The nanobody covered a surface formed by several strands and their neighbouring loops on a surface antigen domain-containing protein from Bosea. Small and nonpolar side chains lay across this patch, with charged ones around them.

Target sequence: MPSRGSQKPSALSSLAAELGPEDLRRADGAMAVALDPQGNGASVSWDNPQSGSKGSFTPVGGPFLRSDEICRAFVAAVQTQTKPAKLQGMACRPSGGEWAVKDVKPWKG

Starting nanobody: DVQLVESGGGLVQAGGSLRVSCAASGRTFSIDAVGWFRQAPGKEREFVAAISWSSGEPYYADSVKGRFTISRDSAKNTVYLQMNSLKPEDTAVYYCAANRGPDPYEYFFPDSYDYWGQGTQVTVSS

Backbone model:
């Protein structure tokens, strides 16, 4: 997987600026597993032992279609060395494509 | 303004069924969705189900999919949540809420809902 394929930078970097490239790679992988339409809806965790950062993605509701993309809402937790953050968001992917975060903001309950 | 009143909560044994209702009144023409959320003691409020007011399309949390059915009666401005195969972990206060956002993404999160009912207790005993 090309590390310079920044064609789809994670929107998580804008909300958790302390995450480095390896943190984001691990987070994106966990997100893709968590949001998989064939998954069971379980939370998927990620961690980076080198940075100490970790987090999880939990889908909310089932998948739904939007403009020929499959979308799913989620709640995400991120724990860096300085502070935790909890986020709510949505990601979508086209048929045969990769997940892209379409919206993310702090979770407010 | 929109007012929402839940009813139909109660005590039921595990494996049983219960139907809760959400009656909407007031300026209901502005509602885009009605959702059900639940909150158990010491836990955060969680999404259960939602229904689009215009299309009738339902949405469910994975934990209730296949067991719960959301429906509406537009003539009575009432939304129902039929809960089957109930488990002790379904015990919670169930809240209905009304949303003015047309995008299904907004149906899943409490901060997208403008109007809330008072809640109705559902207790599932083993």
């Amino acid at each position: 997987m090309p590390s310079r394929g920044s064609q789809k930078p994670s929107a998580l970097s804008s909300l958790a600026a302390e995450l480095g490239p390896e943190d984001l790679r691990r987070a994106d992988g966990a997100m893709a597993v968590a949001l998989d339409p064939q998954g069971n809806g379980a939370s998927v965790s990620w961690d980076n032992p080198q940075s100490g950062s970790k987090g999880s993605f939990t889908p909310v509701g089932g998948p739904f279609l939007r403009s020929d993309e499959i979308c799913r809402a989620f709640v995400a937790a991120v724990q860096t060395q300085t502070k935790p953050a909890k986020l709510q968001g949505m990601a979508c992917r086209p048929s045969g494509g990769e997940w892209a975060v379409k919206d993310v903001k702090p979770w407010k309950g | 303004d929109v007012q929402l009143v839940e009813s139909g909560g109660g005590l039921v044994q595990a494996g049983g069924s219960l139907r809760v209702s959400c009656a909407a009144s007031g300026r209901t023409f502005s509602i885009d969705a009605v959702g059900w959320f639940r909150q158990a003691p010491g836990k955060e409020r969680e999404f259960v189900a939602a229904i689009s007011w215009s299309s009738g399309e339902p949405y469910y949390a994975d934990s209730v999919k296949g067991r719960f059915t959301i429906s509406r009666d537009s003539a009575k401005n009432t939304v129902y949540l039929q809960m089957n195969s109930l488990k002790p972990e379904d015990t919670a206060v169930y809240y209905c809420a009304a949303n003015r956002g047309p995008d299904p993404y907004e149906y899943f999160f409490p901060d997208s809902y403008d109007y809330w009912g008072q809640g109705t207790q559902v207790t599932v005993s083993s």

Numbering runs sequentially along each chain and follows no antibody scheme. All structures and outcomes were computed, not measured, and each verdict on binding reflects how a structure prediction model scored the interface.

The binder's CDR3 lay over target F64, A73 and Q88 and formed salt bridges with R66 and K105. Framework residues also took part: binder E44 met target K86 and W107, F47 rested on V60 and G61, Y60 made a backbone hydrogen bond with G62, and D62 touched G41 and paired with R72. Each mutant was made from, and compared with, the best design so far, called the baseline.

## Mutant 1: Y105F/F109S

Binder Y105 packed against target A73, G89, M90 and D103, hydrogen bonding to the last, while binder F109 contacted A73, F74 and Q88. Changing both was predicted to impair binding severely. No reliable pose emerged. Loss of the hydroxyl, the ring at 109, or both could have been responsible.

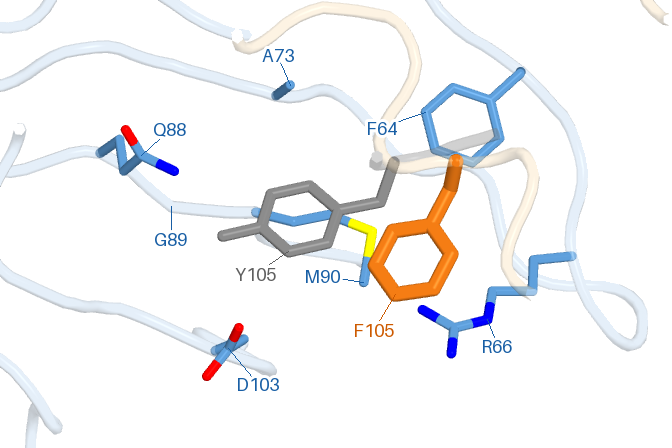
Y105F overlaid on the baseline pose near target A73, M90 and D103, with the old side chain gray, the new one orange and target residues blue. These views use one predicted model apiece and draw its polar contacts as dashes; the description keeps to bonds found in a majority of the models.

## Mutant 2: P110Y/D111W

Binder P110 rested on target G109, and D111 made a hydrogen bond to Q88 and a salt bridge with K105. The double change was disfavored by the calculation. Y110 only grazed G109, whereas W111 kept the hydrogen bond and spread over target W107, K108 and G109. Despite gains elsewhere, binder E44 lost both its partners and F47 left V60, suggesting that the added bulk displaced the framework.

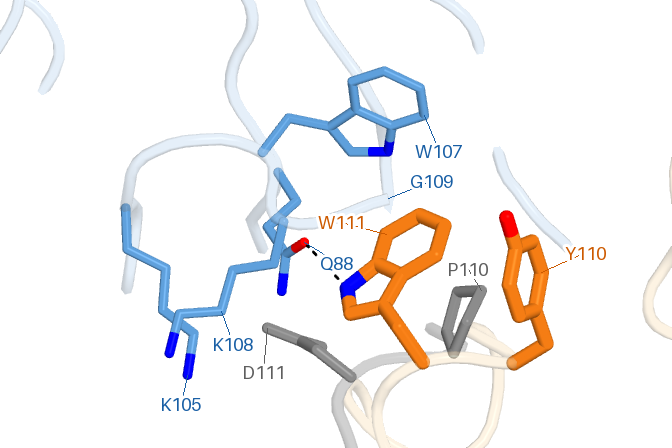
P110Y/D111W beside target Q88, K105, W107, K108 and G109.

## Mutant 3: Y105V/F108Y/D111F

These changes replaced binder Y105, which lay against target M90 and D103; F108, which covered V60, G61, F64 and A73; and D111, the partner of Q88 and K105. The predicted effect was strongly negative, and the model could not place the binder confidently. Valine lacks tyrosine's reach and hydroxyl, but its contribution could not be separated from the others.

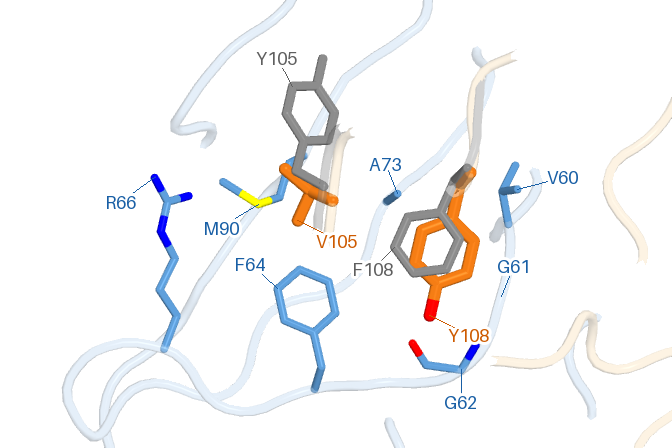
Y105V/F108Y laid onto the baseline pose near target V60, F64, A73 and M90.

## Mutant 4: F108H

Histidine, smaller and more polar, replaced the binder ring covering target V60, G61, F64 and A73. This mutant was inferior by the score. H108 kept all but G61, while binder F47 also left G61, F109 left F74, and Y59 gained packing on F64. These mixed shifts gave no clear explanation.

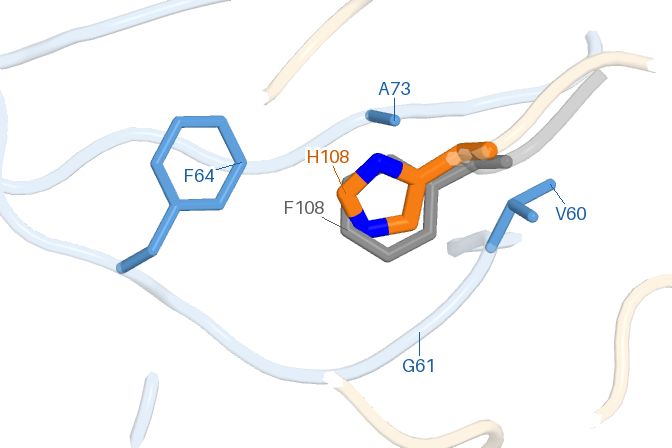
F108H among target V60, G61, F64 and A73.

## Mutant 5: P104T/F109G

Binder P104 sat against target F64, and F109 against A73, F74 and Q88. The calculation heavily disfavored their replacement, returning no dependable pose. Exchanging proline and introducing glycine could both loosen CDR3, and glycine also left nothing to fill the ring's space.

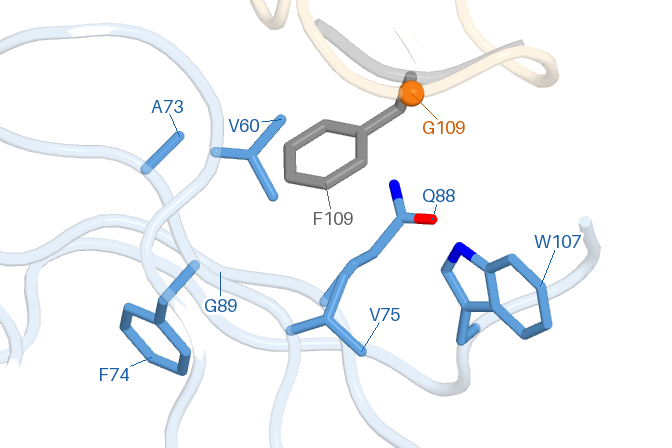
F109G superimposed on the baseline pose near target A73, F74 and Q88.

## Mutant 6: F108Y

A hydroxyl was added to the binder ring that contacted target V60, G61, F64 and A73. It was predicted to impair binding. Y108 retained all four contacts, but binder F47 lost G61 and D62 lost G41. The longer side chain may have nudged the framework away.

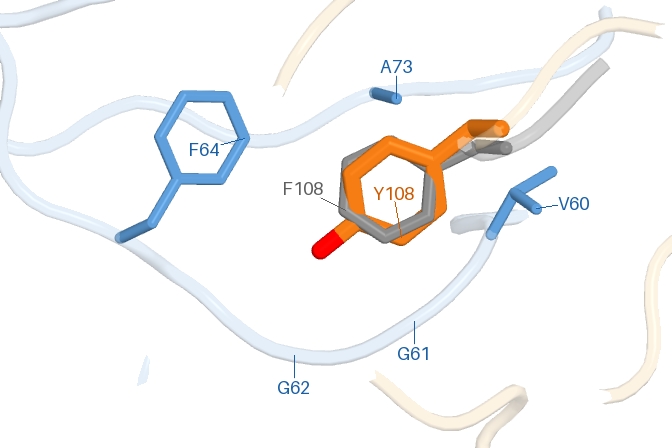
F108Y beside target V60, G61, F64 and A73.

## Mutant 7: Y59L

Binder Y59, in CDR2, only brushed target F64. With leucine there, the predicted effect was negative. L59 made no persistent contact, and although binder D111 gained target K108, the framework lost its links to K86, G61 and G41. The tyrosine may have helped indirectly, by supporting the binder's orientation.

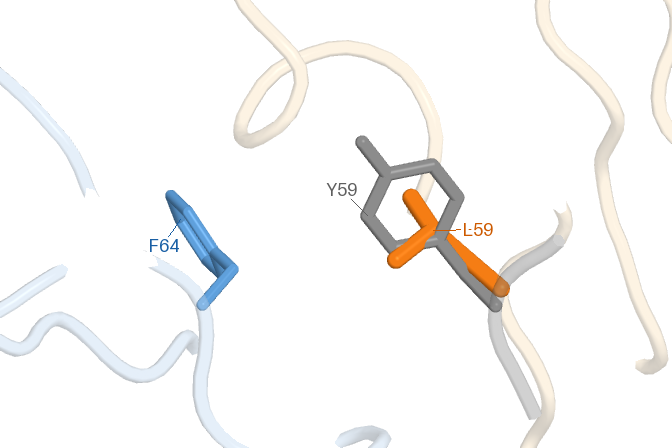
Y59L near target F64.

## Mutant 8: F109L

Leucine alone replaced the binder ring lying on target A73, F74 and Q88. The mutant was far inferior by the score and had no trustworthy pose. Since leucine is also hydrophobic, the site probably required the size or flat shape of phenylalanine.

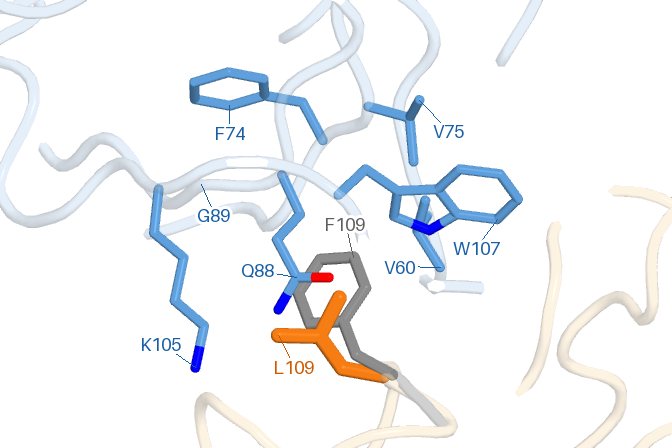
F109L overlaid on the baseline pose near target F74, V75 and Q88.

## Mutant 9: P104V/Y107W

Binder P104 contacted target F64, while Y107 had no lasting contact with the target. The pair was predicted to improve binding, and both changes entered the baseline. V104 still packed against F64, binder W107 remained out of contact, and binder D62 gained target N40. Valine preserved a compact nonpolar contact and the pair may have reshaped CDR3, but neither change could be credited alone.

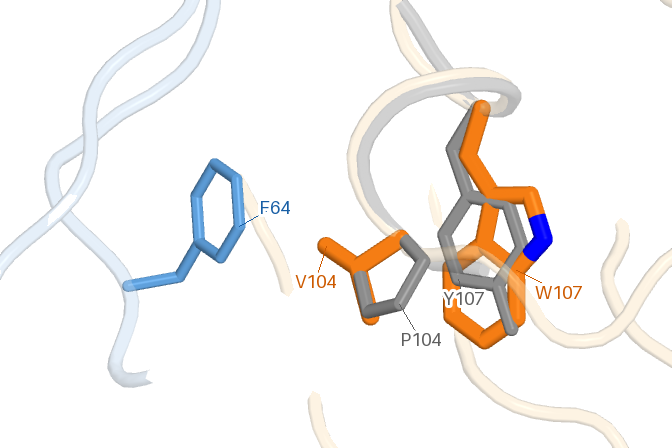
P104V/Y107W with target F64.

## Mutant 10: F109K

In the new baseline, binder F109 touched target A73 and Q88. Lysine in its place was predicted to impair binding greatly, and no convincing pose was found. A flexible, charged chain was presumably a poor substitute for a ring against this uncharged pair.

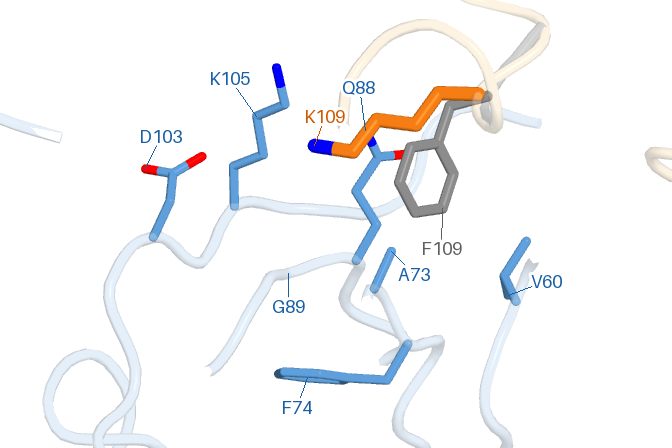
F109K laid onto the baseline pose near target A73, Q88 and K105.

## Mutant 11: F109L/P110S

These changes removed the binder ring on target A73 and Q88 and the proline on target G109. The calculation strongly disfavored the combination, and its pose was uncertain. Leucine had already fared badly alone, so the result said little about serine at 110.

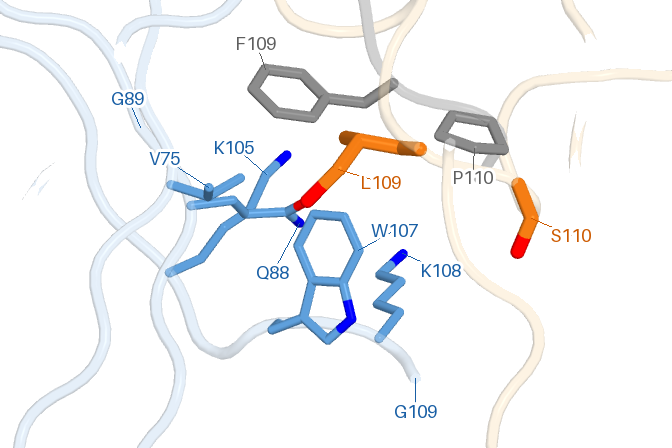
F109L/P110S near target Q88, W107 and G109.

## Mutant 12: F109N/P110S

Asparagine replaced binder F109 over target A73 and Q88, and serine again replaced P110 beside target G109. The predicted effect was large and negative, with no settled pose. An amide could in principle hydrogen bond to Q88, but probably could not replace the ring's packing.

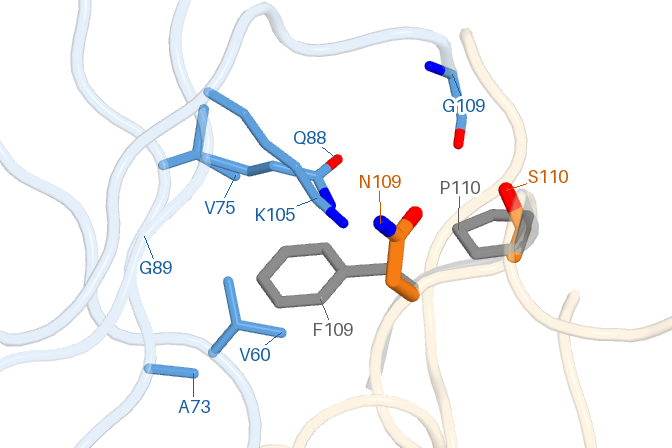
F109N/P110S superimposed on the baseline pose near target A73, Q88 and G109.

## Mutant 13: F109S

Serine was introduced by itself in place of the binder ring contacting target A73 and Q88. By the score it was much inferior, and the binder again lacked a reliable placement. This suggested that F109S could have sufficed for the first mutant's decline, leaving the effect of Y105F unresolved.

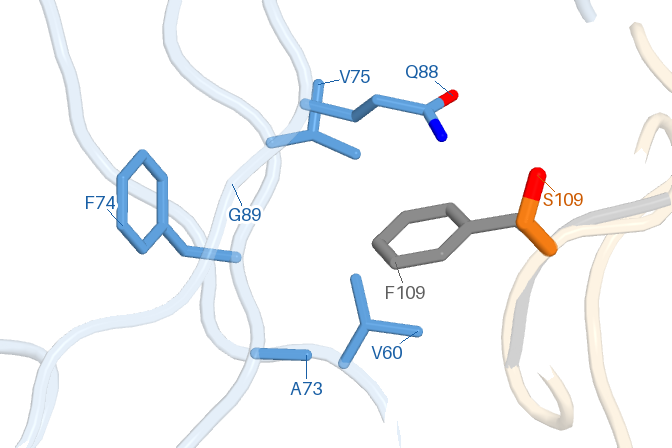
F109S overlaid on the baseline pose near target A73, F74 and Q88.

## Mutant 14: F108H

Binder F108, now touching target G61, F64 and A73, was changed to histidine in the P104V/Y107W background. The calculation favored the change, and it was carried forward. H108 packed against V60, F64 and A73, and binder D62 lost target N40. Histidine had the same partners in the fourth mutant, so its contacts did not explain the reversal. The neighbouring changes may have altered how the loop accommodated it.

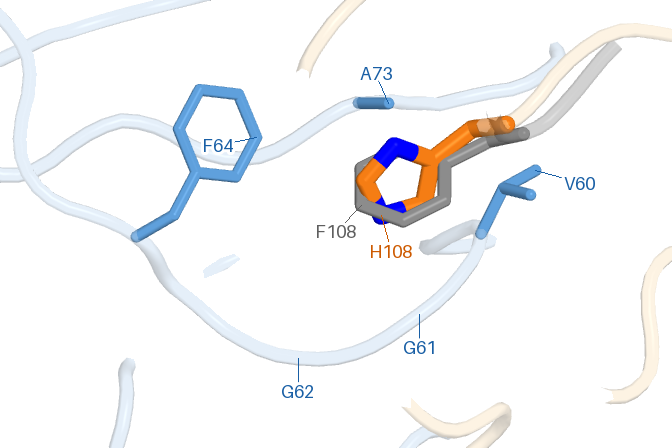
F108H in the P104V/Y107W background, among target V60, G61, F64 and A73.

## Mutant 15: H108M/F109Y

Binder H108 lay on target V60, F64 and A73, and F109 now reached V60 as well as A73 and Q88. Changing both was predicted to impair binding sharply, and left the pose unresolved. Methionine removed one ring and tyrosine lengthened the other; either might have upset their fit.

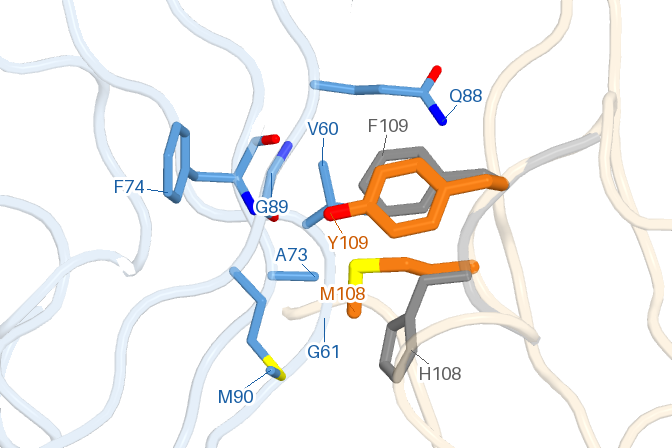
H108M/F109Y laid onto the baseline pose near target V60, A73 and Q88.

## Mutant 16: S52R/G101S/D111S

Neither binder S52, in CDR2, nor G101, in CDR3, made steady contact, whereas D111 engaged target Q88 and K105. The triple mutant was superior by the score and became the baseline. R52 and S101 stayed out of contact, S111 merely brushed target Q88, K108 and G109, and binder F109 left V60. The contacts did not account for the gain, although the salt bridge to K105 was evidently dispensable in this combination.

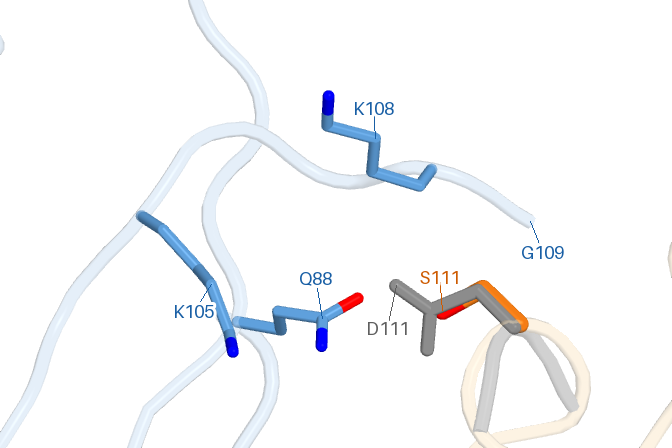
D111S beside target Q88, K105, K108 and G109.

## Mutant 17: Y59F/D103L

Binder Y59 lightly touched target F64, and binder D103 formed a salt bridge with R66. The predicted effect of replacing them was markedly negative. F59 kept its light touch, but L103 had no stable partner. Binder E106 paired with target K105 while approaching the like charge of target D103, F109 regained V60, and D62 lost G41. The missing bridge to R66 was the likeliest cause, though neither change was tested alone.

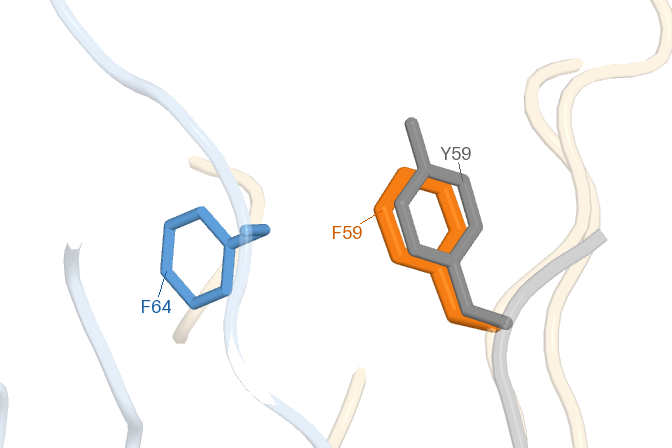
Y59F near target F64.

## The resulting design and the target's preferences

The best design was mutant 16, carrying S52R/G101S/P104V/Y107W/F108H/D111S. It was far superior to the starting nanobody by the score, and its interface was predicted with confidence.

Final sequence: DVQLVESGGGLVQAGGSLRVSCAASGRTFSIDAVGWFRQAPGKEREFVAAIRWSSGEPYYADSVKGRFTISRDSAKNTVYLQMNSLKPEDTAVYYCAANRSPDVYEWHFPSSYDYWGQGTQVTVSS

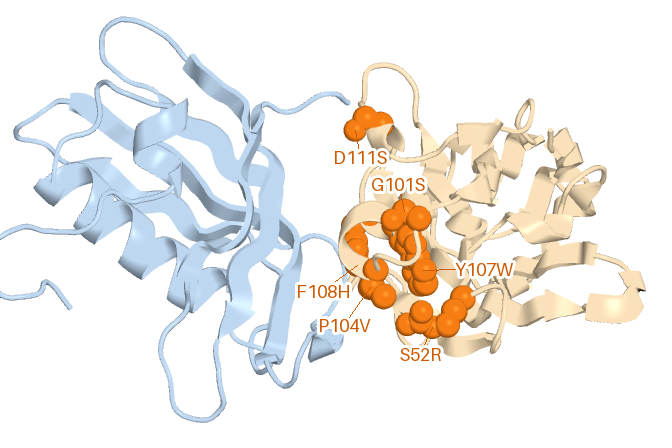
The final complex, with the target pale blue, the binder pale orange and side chains differing from the start shown as orange spheres.

The predictions most clearly favored phenylalanine at binder position 109, against target A73 and Q88. Every mutant that replaced it lost a reliable pose, including those with leucine, lysine or serine alone. They also favored a compact nonpolar residue at 104 against target F64, and a modest ring at 108 over V60, F64 and A73, with histidine preferred only once P104V/Y107W was present.

The best design retained tyrosine at binder 105, packing on target M90 and hydrogen bonding to target D103, along with an aspartate at 103 facing R66 and proline at 110 against G109. These were only ever changed in combination, so their individual importance remained an inference. A small serine was acceptable at 111.

Beyond CDR3, the calculations favored preserving the framework contacts of binder E44 with target W107, F47 with V60 and G61, Y60 with G62, and D62 with G41 and R72. They argued against tyrosine at 108, leucine at 59, paired bulky residues at 110 and 111, and above all any replacement of the binder's F109.